Designing a nanobody against a MerR family regulator

The target is a MerR family transcriptional regulator from Actinomycetes.

Target sequence: MSFYSPGETAEKSGFSIDTLRYYEKIGLLSDIARNAAGRRVFTDDDLAWLHMLRCLRETGMPIAEMLRFSELLRGGEETFKERVELLEAHDRRVEEQIAVLKTQQEHIQWKIGYYRKLT

Starting nanobody, numbered sequentially along the chain: QVQLVESGGGVVQPGRSLRLSCAASGFLSGFDRLGWYRQAPGKQRELVASIIDVVDSINYADSVKGRFTISRDNSKNTMYLQMNSLKPEDTAVYYCAKIDLLGSRSRETYWGQGTQVTVSS

Predicted structure:
């Protein structure tokens, strides 16, 4: 099993060290192991969880919903329906943002074509 | 609930190869730890190989490094263990496993039924 320092974890996960500390404080990261020197060590399992959190954050999920998702994960199979509902709502919001970005991209592409004809 | 079904086990001579497959009835996330474990008679179940796609993490037991390769094919929802240069000490029941990550530390493990691998002359 591979172990990572906080700095290595920040680099690999794309989160700042300050964000990692904040996530520990609010409960998105819990029970982080420590080595013999008392320093935090992260595992590949921690990195996988952080990549999940980054996916949710970068697609616009609010921190409160990320916490709710984390709580639902701890509830076992009884919460599967609620997990699906939370992620489906988020997926719809992401689809809406994709549609907006596609429209804006089309305007940019039209402008590129306009200027290319003038050069 | 996820169901895992192993296949590809058998009886082979030392030095030969086998490829195990683990077919899943449910989605195999790149965020989960997938693994192969084995249990020899009278011994505890031990990790052979594991993979977590999203972090490019692959781990092997020291006893199989350089001989075994774990892989997955997401299009077929299947995980594989290529076992080369098999030895009598590789004789065991091989299990595939999926470990759901619940928060940063919680886990649930789903096991297959196992497939027998016997290496003998």
């Amino acid at each position: 099993m591979s172990f990572y320092s906080p700095g290595e974890t920040a680099e690999k996960s794309g989160f700042s060290i300050d964000t990692l500390r904040y996530y520990e404080k609010i409960g998105l990261l819990s029970d982080i192991a420590r080595n013999a020197a008392g320093r935090r060590v992260f595992t590949d399992d921690d990195l996988a969880w952080l990549h999940m959190l980054r996916c949710l954050r970068e697609t616009g999920m609010p921190i409160a919903e990320m916490l709710r998702f984390s709580e639902l994960l701890r509830g076992g199979e009884e919460t599967f329906k609620e997990r699906v509902e939370l992620l489906e709502a988020h997926d719809r919001r992401v689809e809406e943002q994709i549609a907006v970005l596609k429209t804006q991209q089309e305007h940019i592409q039209w402008k590129i074509g306009y200027y290319r004809k003038l050069t | 609930q996820v169901q895992l079904v192993e296949s590809g086990g058998g009886v082979v001579q030392p030095g030969r190869s086998l490829r195990l497959s683990c077919a899943a009835s449910g989605f195999l996330s790149g965020f989960d730890r997938l693994g192969w474990y084995r249990q020899a008679p009278g011994k505890q179940r031990e990790l052979v190989a594991s993979i977590i796609d999203v972090v490019d993490s692959i781990n092997y037991a020291d006893s199989v490094k350089g001989r075994f390769t774990i892989s997955r094919d997401n299009s077929k929802n299947t995980m594989y263990l290529q076992m080369n240069s098999l030895k009598p000490e590789d004789t065991a029941v091989y299990y595939c496993a999926k470990i759901d990550l619940l928060g940063s530390r919680s886990r649930e493990t789903y096991w297959g039924q196992g497939t027998q691998v016997t290496v003998s002359s």

All structures and effects on binding described here come from computational prediction, not from laboratory measurement.

Variant 1. The nanobody receives arginine in place of Ile52 in CDR2 and threonine in place of Arg107 in CDR3. It is predicted to bind worse than the starting design, which remains the baseline. Neither molecule can be placed reliably on the target, so contacts cannot explain the difference.

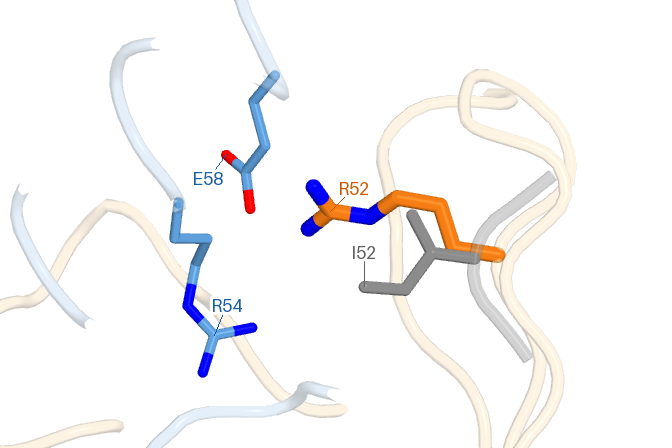
Arginine (orange) in place of Ile52 (gray), with target Arg54 and Glu58 (blue) and the old binder superimposed on the new pose. Each close-up shows one of several predicted models, with close polar atoms joined by dashes; the text goes by what most predictions agree on, which may be fewer bonds.

Variant 2. Tyrosine in place of Phe31, in CDR1, is predicted to stabilize the complex. The nanobody now adopts a defined position, with the ring against Ala48, His51 and Met52 of a target helix and a hydrogen bond to that histidine. Tyrosine differs from phenylalanine only by a hydroxyl, so this partly polar patch probably favors a ring that can also hydrogen bond. This variant becomes the baseline.

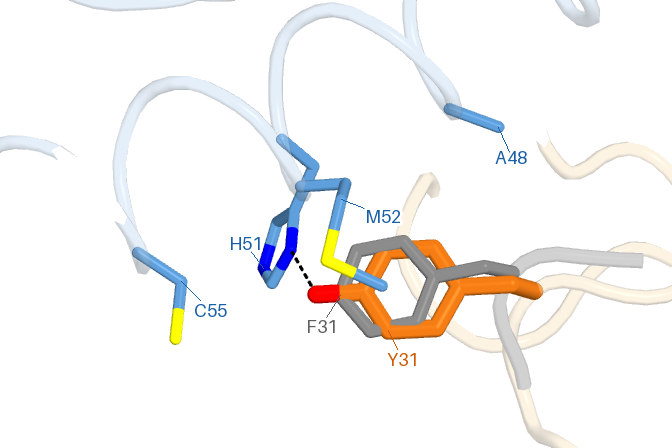
Tyrosine in place of Phe31, with target Ala48, His51, Met52 and Cys55.

Variant 3. With asparagine in place of Ser57 in CDR2 and leucine in place of Arg107 in CDR3, the nanobody is predicted to bind far more weakly. In the baseline, Ser57 rests against target Asp44 and hydrogen bonds to it, while Arg107 has no consistent partner. The variant has no dependable placement and is dropped. Disturbing the serine's bond is a plausible cause, although the leucine may contribute.

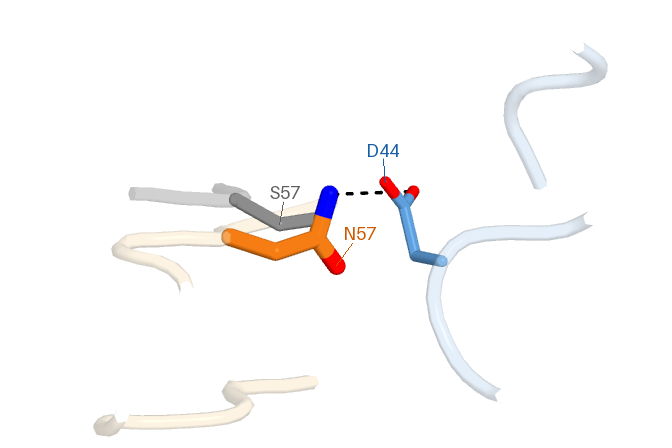
Asparagine in place of Ser57, with target Asp44.

Variant 4. Phenylalanine in place of Tyr31 is paired with serine in place of Asp53 in CDR2. The pair is predicted to destabilize the complex, so the baseline stands. Binder Asp53 has no regular contact to lose, whereas Tyr31 supplies packing and the bond to target His51. The binding position becomes uncertain again, which fits a role for the tyrosine hydroxyl without excluding an effect of the serine.

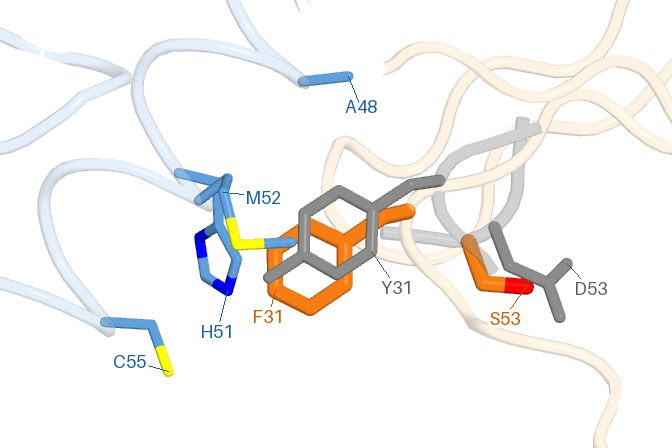
Phenylalanine in place of Tyr31 and serine in place of Asp53, with target Ala48, His51, Met52 and Cys55.

Variant 5. Tyrosine in place of Glu108, in CDR3, leaves predicted binding about the same. The glutamate lies near target Glu77, and the tyrosine removes this pairing of negative charges without finding a lasting contact. Any repulsion is probably mild, as is common when water screens surface charges. The substitution is not kept.

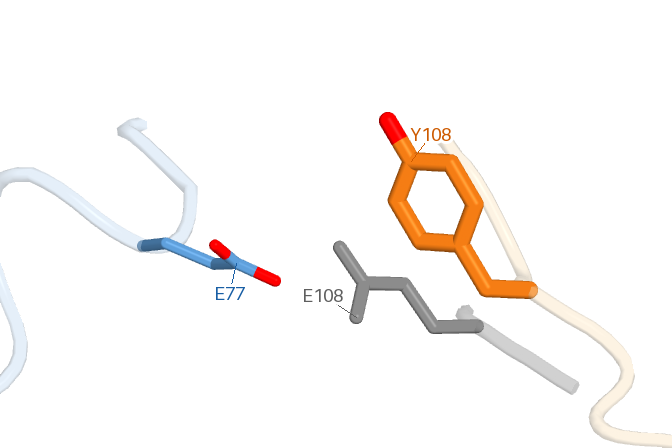
Tyrosine in place of Glu108, with target Glu77.

Variant 6. A nanobody with valine in place of Arg105, also in CDR3, is predicted to bind about as well as the baseline. The arginine forms a salt bridge with target Asp46 and a hydrogen bond to the backbone of target Asp31; the valine instead leans on target Arg74. The new packing may offset the loss, or the polar contacts may barely repay the cost of shedding water. Arg105 stays.

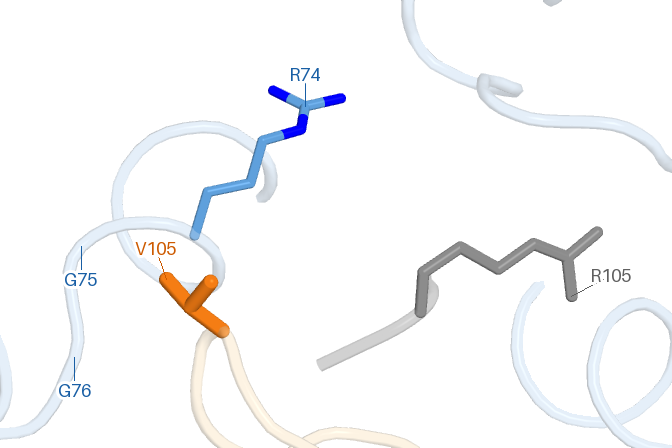
Valine in place of Arg105, with target Arg74, Gly75 and Gly76 and the old binder overlaid on the new pose.

Variant 7. Isoleucine in place of Val55 in CDR2 and arginine in place of Ser106 in CDR3 are together predicted to stabilize the complex greatly. The larger isoleucine keeps valine's contacts with target Leu47 and Ala48 and also reaches Asp44. Unlike the unengaged serine, Arg106 lies against target Arg74, despite their shared charge. Elsewhere in CDR3, Leu101 trades target Asp45 for Trp49, Ser104 gains target Leu29, and Arg105 gains target Ile32. Broader nonpolar packing may explain the gain, but neither substitution can take sole credit. Both enter the baseline.

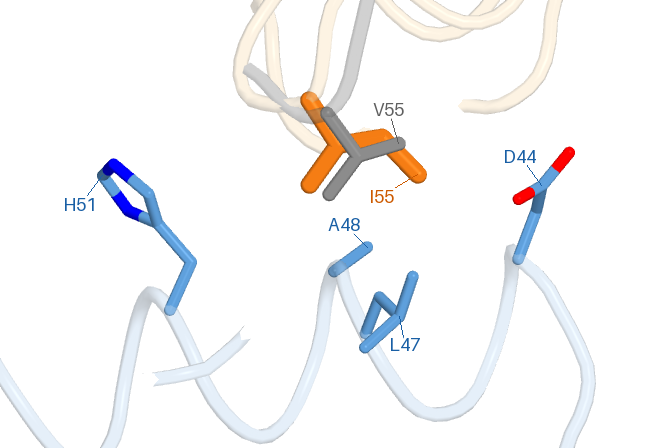
Isoleucine in place of Val55, with target Asp44, Leu47, Ala48 and His51.

Variant 8. CDR3 takes valine in place of Asp100 and threonine in place of Arg107, and the nanobody is predicted to bind more tightly. Neither side chain at position 100 engages the target consistently. Arg107, which by now forms a salt bridge with target Asp45, gives way to a threonine that only grazes it. Meanwhile, binder Asn59 gains a hydrogen bond to target Ser2, and binder Ser57 loses its packing against target Asp44. Contacts at the substituted positions do not explain the gain, which may arise through loop shape. Both substitutions are carried forward.

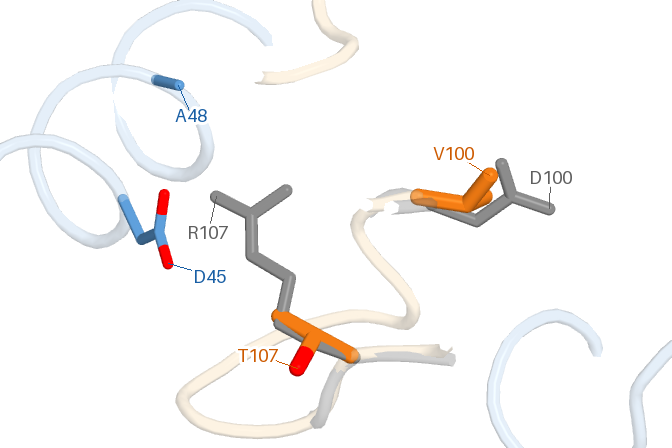
Threonine in place of Arg107 and valine in place of Asp100, with target Asp45 and Ala48.

Variant 9. Threonine in place of Ile58, in CDR2, makes no appreciable difference to predicted binding and is not adopted. Although its neighbors Ser57 and Asn59 both hydrogen bond to the target, position 58 makes no sustained contact with either side chain. That probably explains why it tolerates a more polar residue.

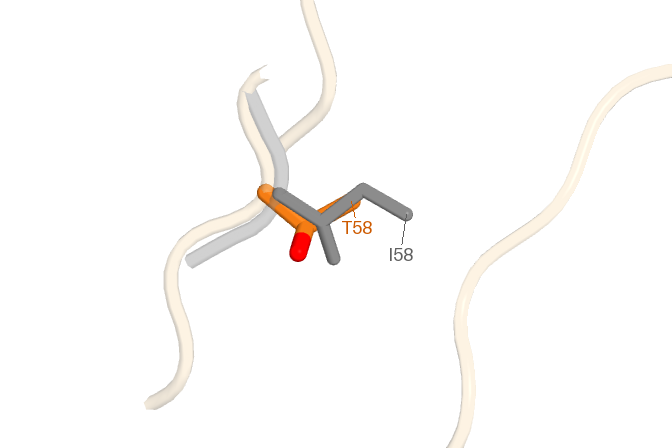
Threonine in place of Ile58, with no target residue near enough to show.

Variant 10. Histidine in place of Ile55 in CDR2 comes with asparagine in place of Thr107 in CDR3. This variant is predicted to bind much worse and is discarded. The histidine retains packing against target Asp44, Leu47 and Ala48, adds His51, and hydrogen bonds to the Asp44 backbone. Binder position 107 still only brushes target Asp45. Binder Leu102 gains target Leu73, but Tyr31 loses target Ala48. A polar ring may suit this patch poorly or displace the tyrosine, though the contacts give no clear answer and the asparagine may share the blame.

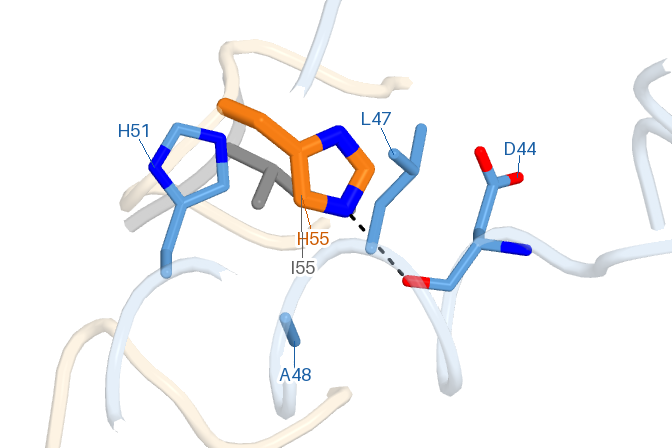
Histidine in place of Ile55, with target Asp44, Leu47, Ala48 and His51.

Variant 11. Tyrosine in place of Arg106, in CDR3, is predicted to destabilize the complex. Where the arginine lies against target Arg74, the tyrosine meets target Asp45 and Ala48, with a backbone hydrogen bond to Asp45. Removing an apparent charge conflict therefore does not help, perhaps because the arginine's long side chain supports a more favorable loop position. The baseline keeps Arg106.

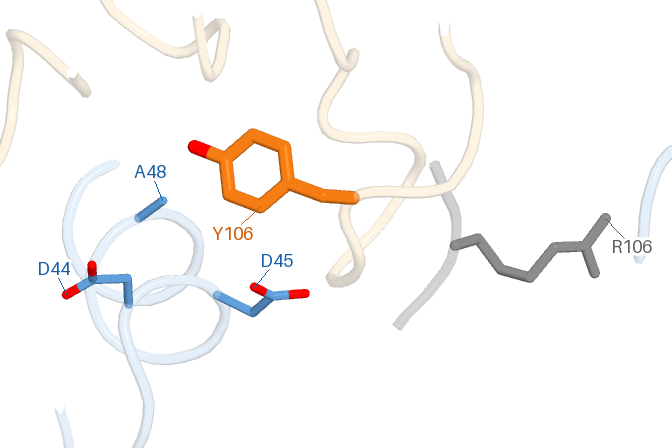
Tyrosine in place of Arg106, with target Asp44, Asp45 and Ala48 and the old binder superimposed on the new pose.

Variant 12. With isoleucine in place of Leu28 in the binder's CDR1, predicted binding is essentially unchanged. The side chains are similar in size and hydrophobicity, and neither holds a contact with the target, so the altered branching probably matters little. The leucine is retained.

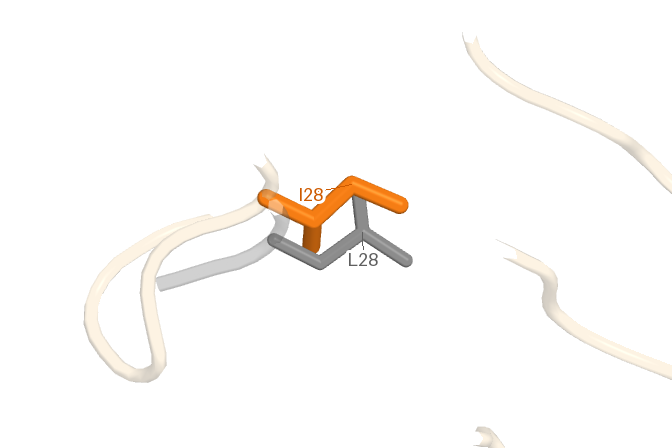
Isoleucine in place of binder Leu28, with no target residue within drawing range.

Variant 13. Threonine in place of Ile58 in CDR2 is now combined with tyrosine in place of Glu108 in CDR3. The complex is predicted to be about as stable as before. Neither position has a regular target partner before or after, and substitutions that are neutral separately prove neutral together. The baseline does not change.

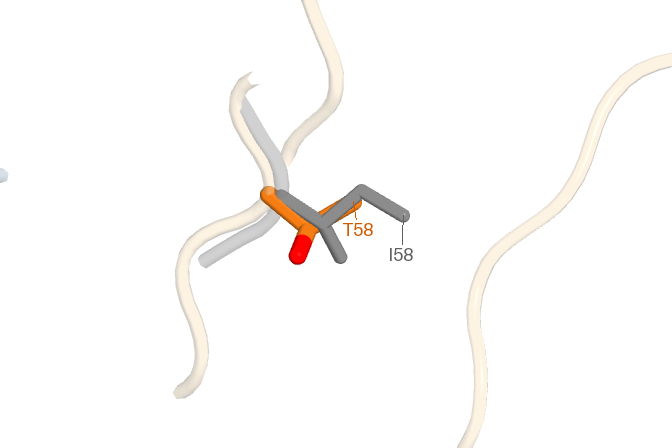
Threonine in place of Ile58, with no target residue close enough to appear.

Variant 14. Given threonine in place of Tyr31 in CDR1 and tryptophan in place of Gly103 in CDR3, the nanobody is predicted to bind far more weakly. The glycine only skims target Trp49 and Leu73, whereas the tryptophan spreads across target Leu28, Trp49, Met66, Phe69, Ser70 and Leu73 and hydrogen bonds to Ser70. The threonine, however, keeps only target Met52, giving up Ala48 and His51. In CDR2, Ser57 regains packing against target Asp44, but Val54 loses target Ala48, and Asn59 loses its bonds to target Ser2 and Asp44. The new contacts apparently cannot compensate for a loosened hold on the helix. Either substitution could be responsible, and neither is kept.

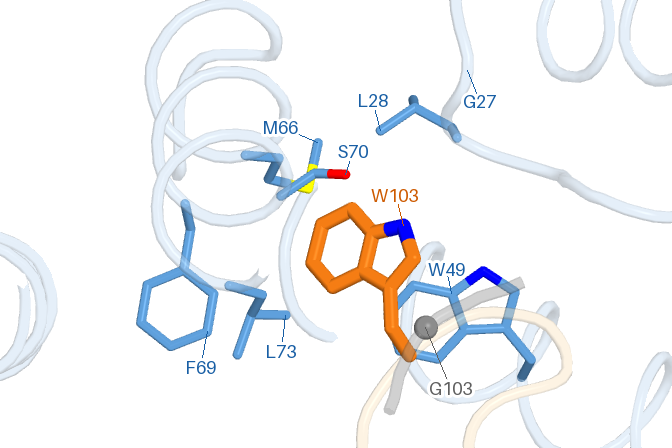
Tryptophan in place of Gly103, with target Gly27, Leu28, Trp49, Met66, Phe69, Ser70 and Leu73.

Variant 15. Asparagine in place of Leu101, in CDR3, is predicted to destabilize the complex severely. The leucine's packing against target Ala48 and Trp49 is exchanged for a hydrogen bond to the backbone of target Asp45. Binder Ile52, Leu102 and Ser104 gain contacts with target Asp45, Leu73 and Ser30, respectively. Yet binder Tyr31 loses target Ala48 and its bond to His51, and Asn59 loses target Ser2. Because asparagine is only somewhat smaller than leucine, lost hydrophobic character is the likely cause. Leu101 remains.

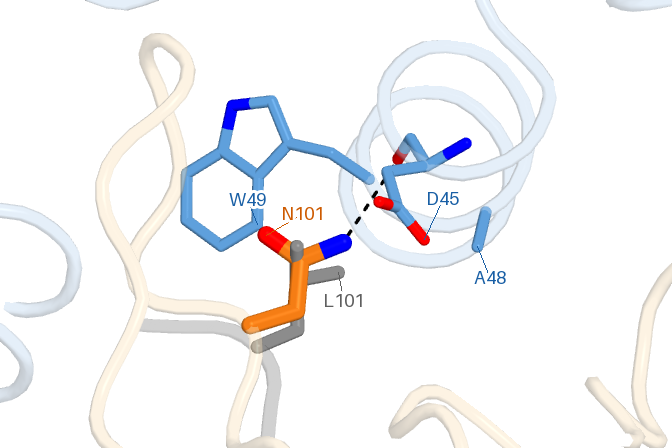
Asparagine in place of Leu101, with target Asp45, Ala48 and Trp49.

Variant 16. Glycine in place of Ser104, in CDR3, yields a nanobody predicted to bind much worse. The serine nestles against target Leu29 and Trp49 and hydrogen bonds to the backbone of target Ser30. Glycine makes only glancing contact with target Asp45, Asp46 and Trp49, and binder Leu101 slips from target Ala48 and Trp49 onto Asp45. The serine probably anchors the loop in a way that flexible glycine cannot, and it stays.

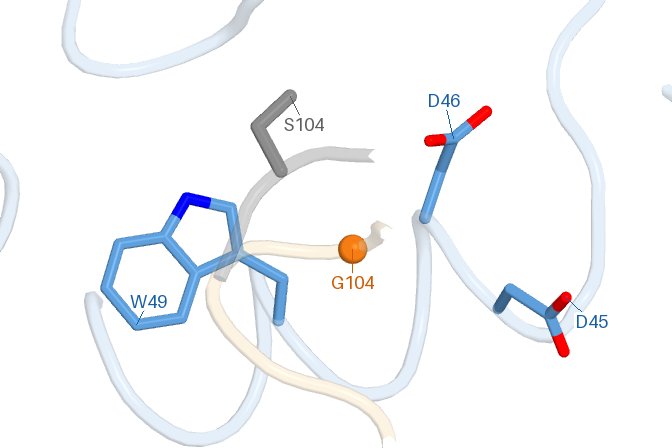
Glycine in place of Ser104, with target Asp45, Asp46 and Trp49 and the old binder overlaid on the new pose.

The best design overall is variant 8, which differs from the start by Tyr31, Ile55, Val100, Arg106 and Thr107. It is predicted to bind far better than the starting nanobody, with moderate confidence in the modelled interface.

Final sequence: QVQLVESGGGVVQPGRSLRLSCAASGFLSGYDRLGWYRQAPGKQRELVASIIDVIDSINYADSVKGRFTISRDNSKNTMYLQMNSLKPEDTAVYYCAKIVLLGSRRTETYWGQGTQVTVSS

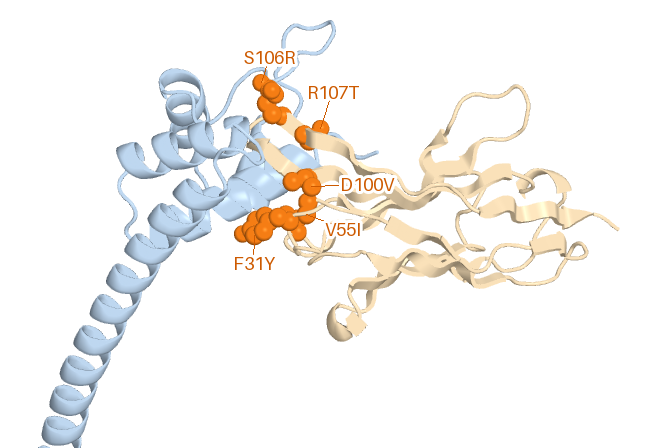
The whole final complex, with the target pale blue, the binder pale orange and side chains that differ from the start as orange spheres.

Against this target, the predictions favor a binder that covers the helical surface from Asp44 to Met52. At binder position 31 they favor tyrosine, a ring that packs there and hydrogen bonds to target His51. They also favor aliphatic side chains around target Ala48, most clearly Leu101 beside target Trp49. Binder Val54 and Ile55 complete this patch, although the isoleucine's benefit is seen only together with Arg106.

Polar contacts surround this core. Binder position 104 appears to need a small side chain able to hydrogen bond near target Ser30. Binder Ser57 and Asn59 bond to target Asp44, which Ile52 also touches. Binder Arg33 and Arg105 form salt bridges with target Asp45 and Asp46, respectively, though valine serves as well at 105 in an earlier baseline. Arginine is preferred to tyrosine at binder position 106, and Val100 and Thr107 are favored as a pair.

The predictions argue against polar asparagine at binder position 101 and glycine at 104. Less certainly, since these come from paired substitutions, they argue against losing Tyr31 or Ser57 and against histidine at 55. The substitutions tried at binder positions 28, 58 and 108 offer little, and added contacts are a poor bargain when existing packing on the target helix is lost.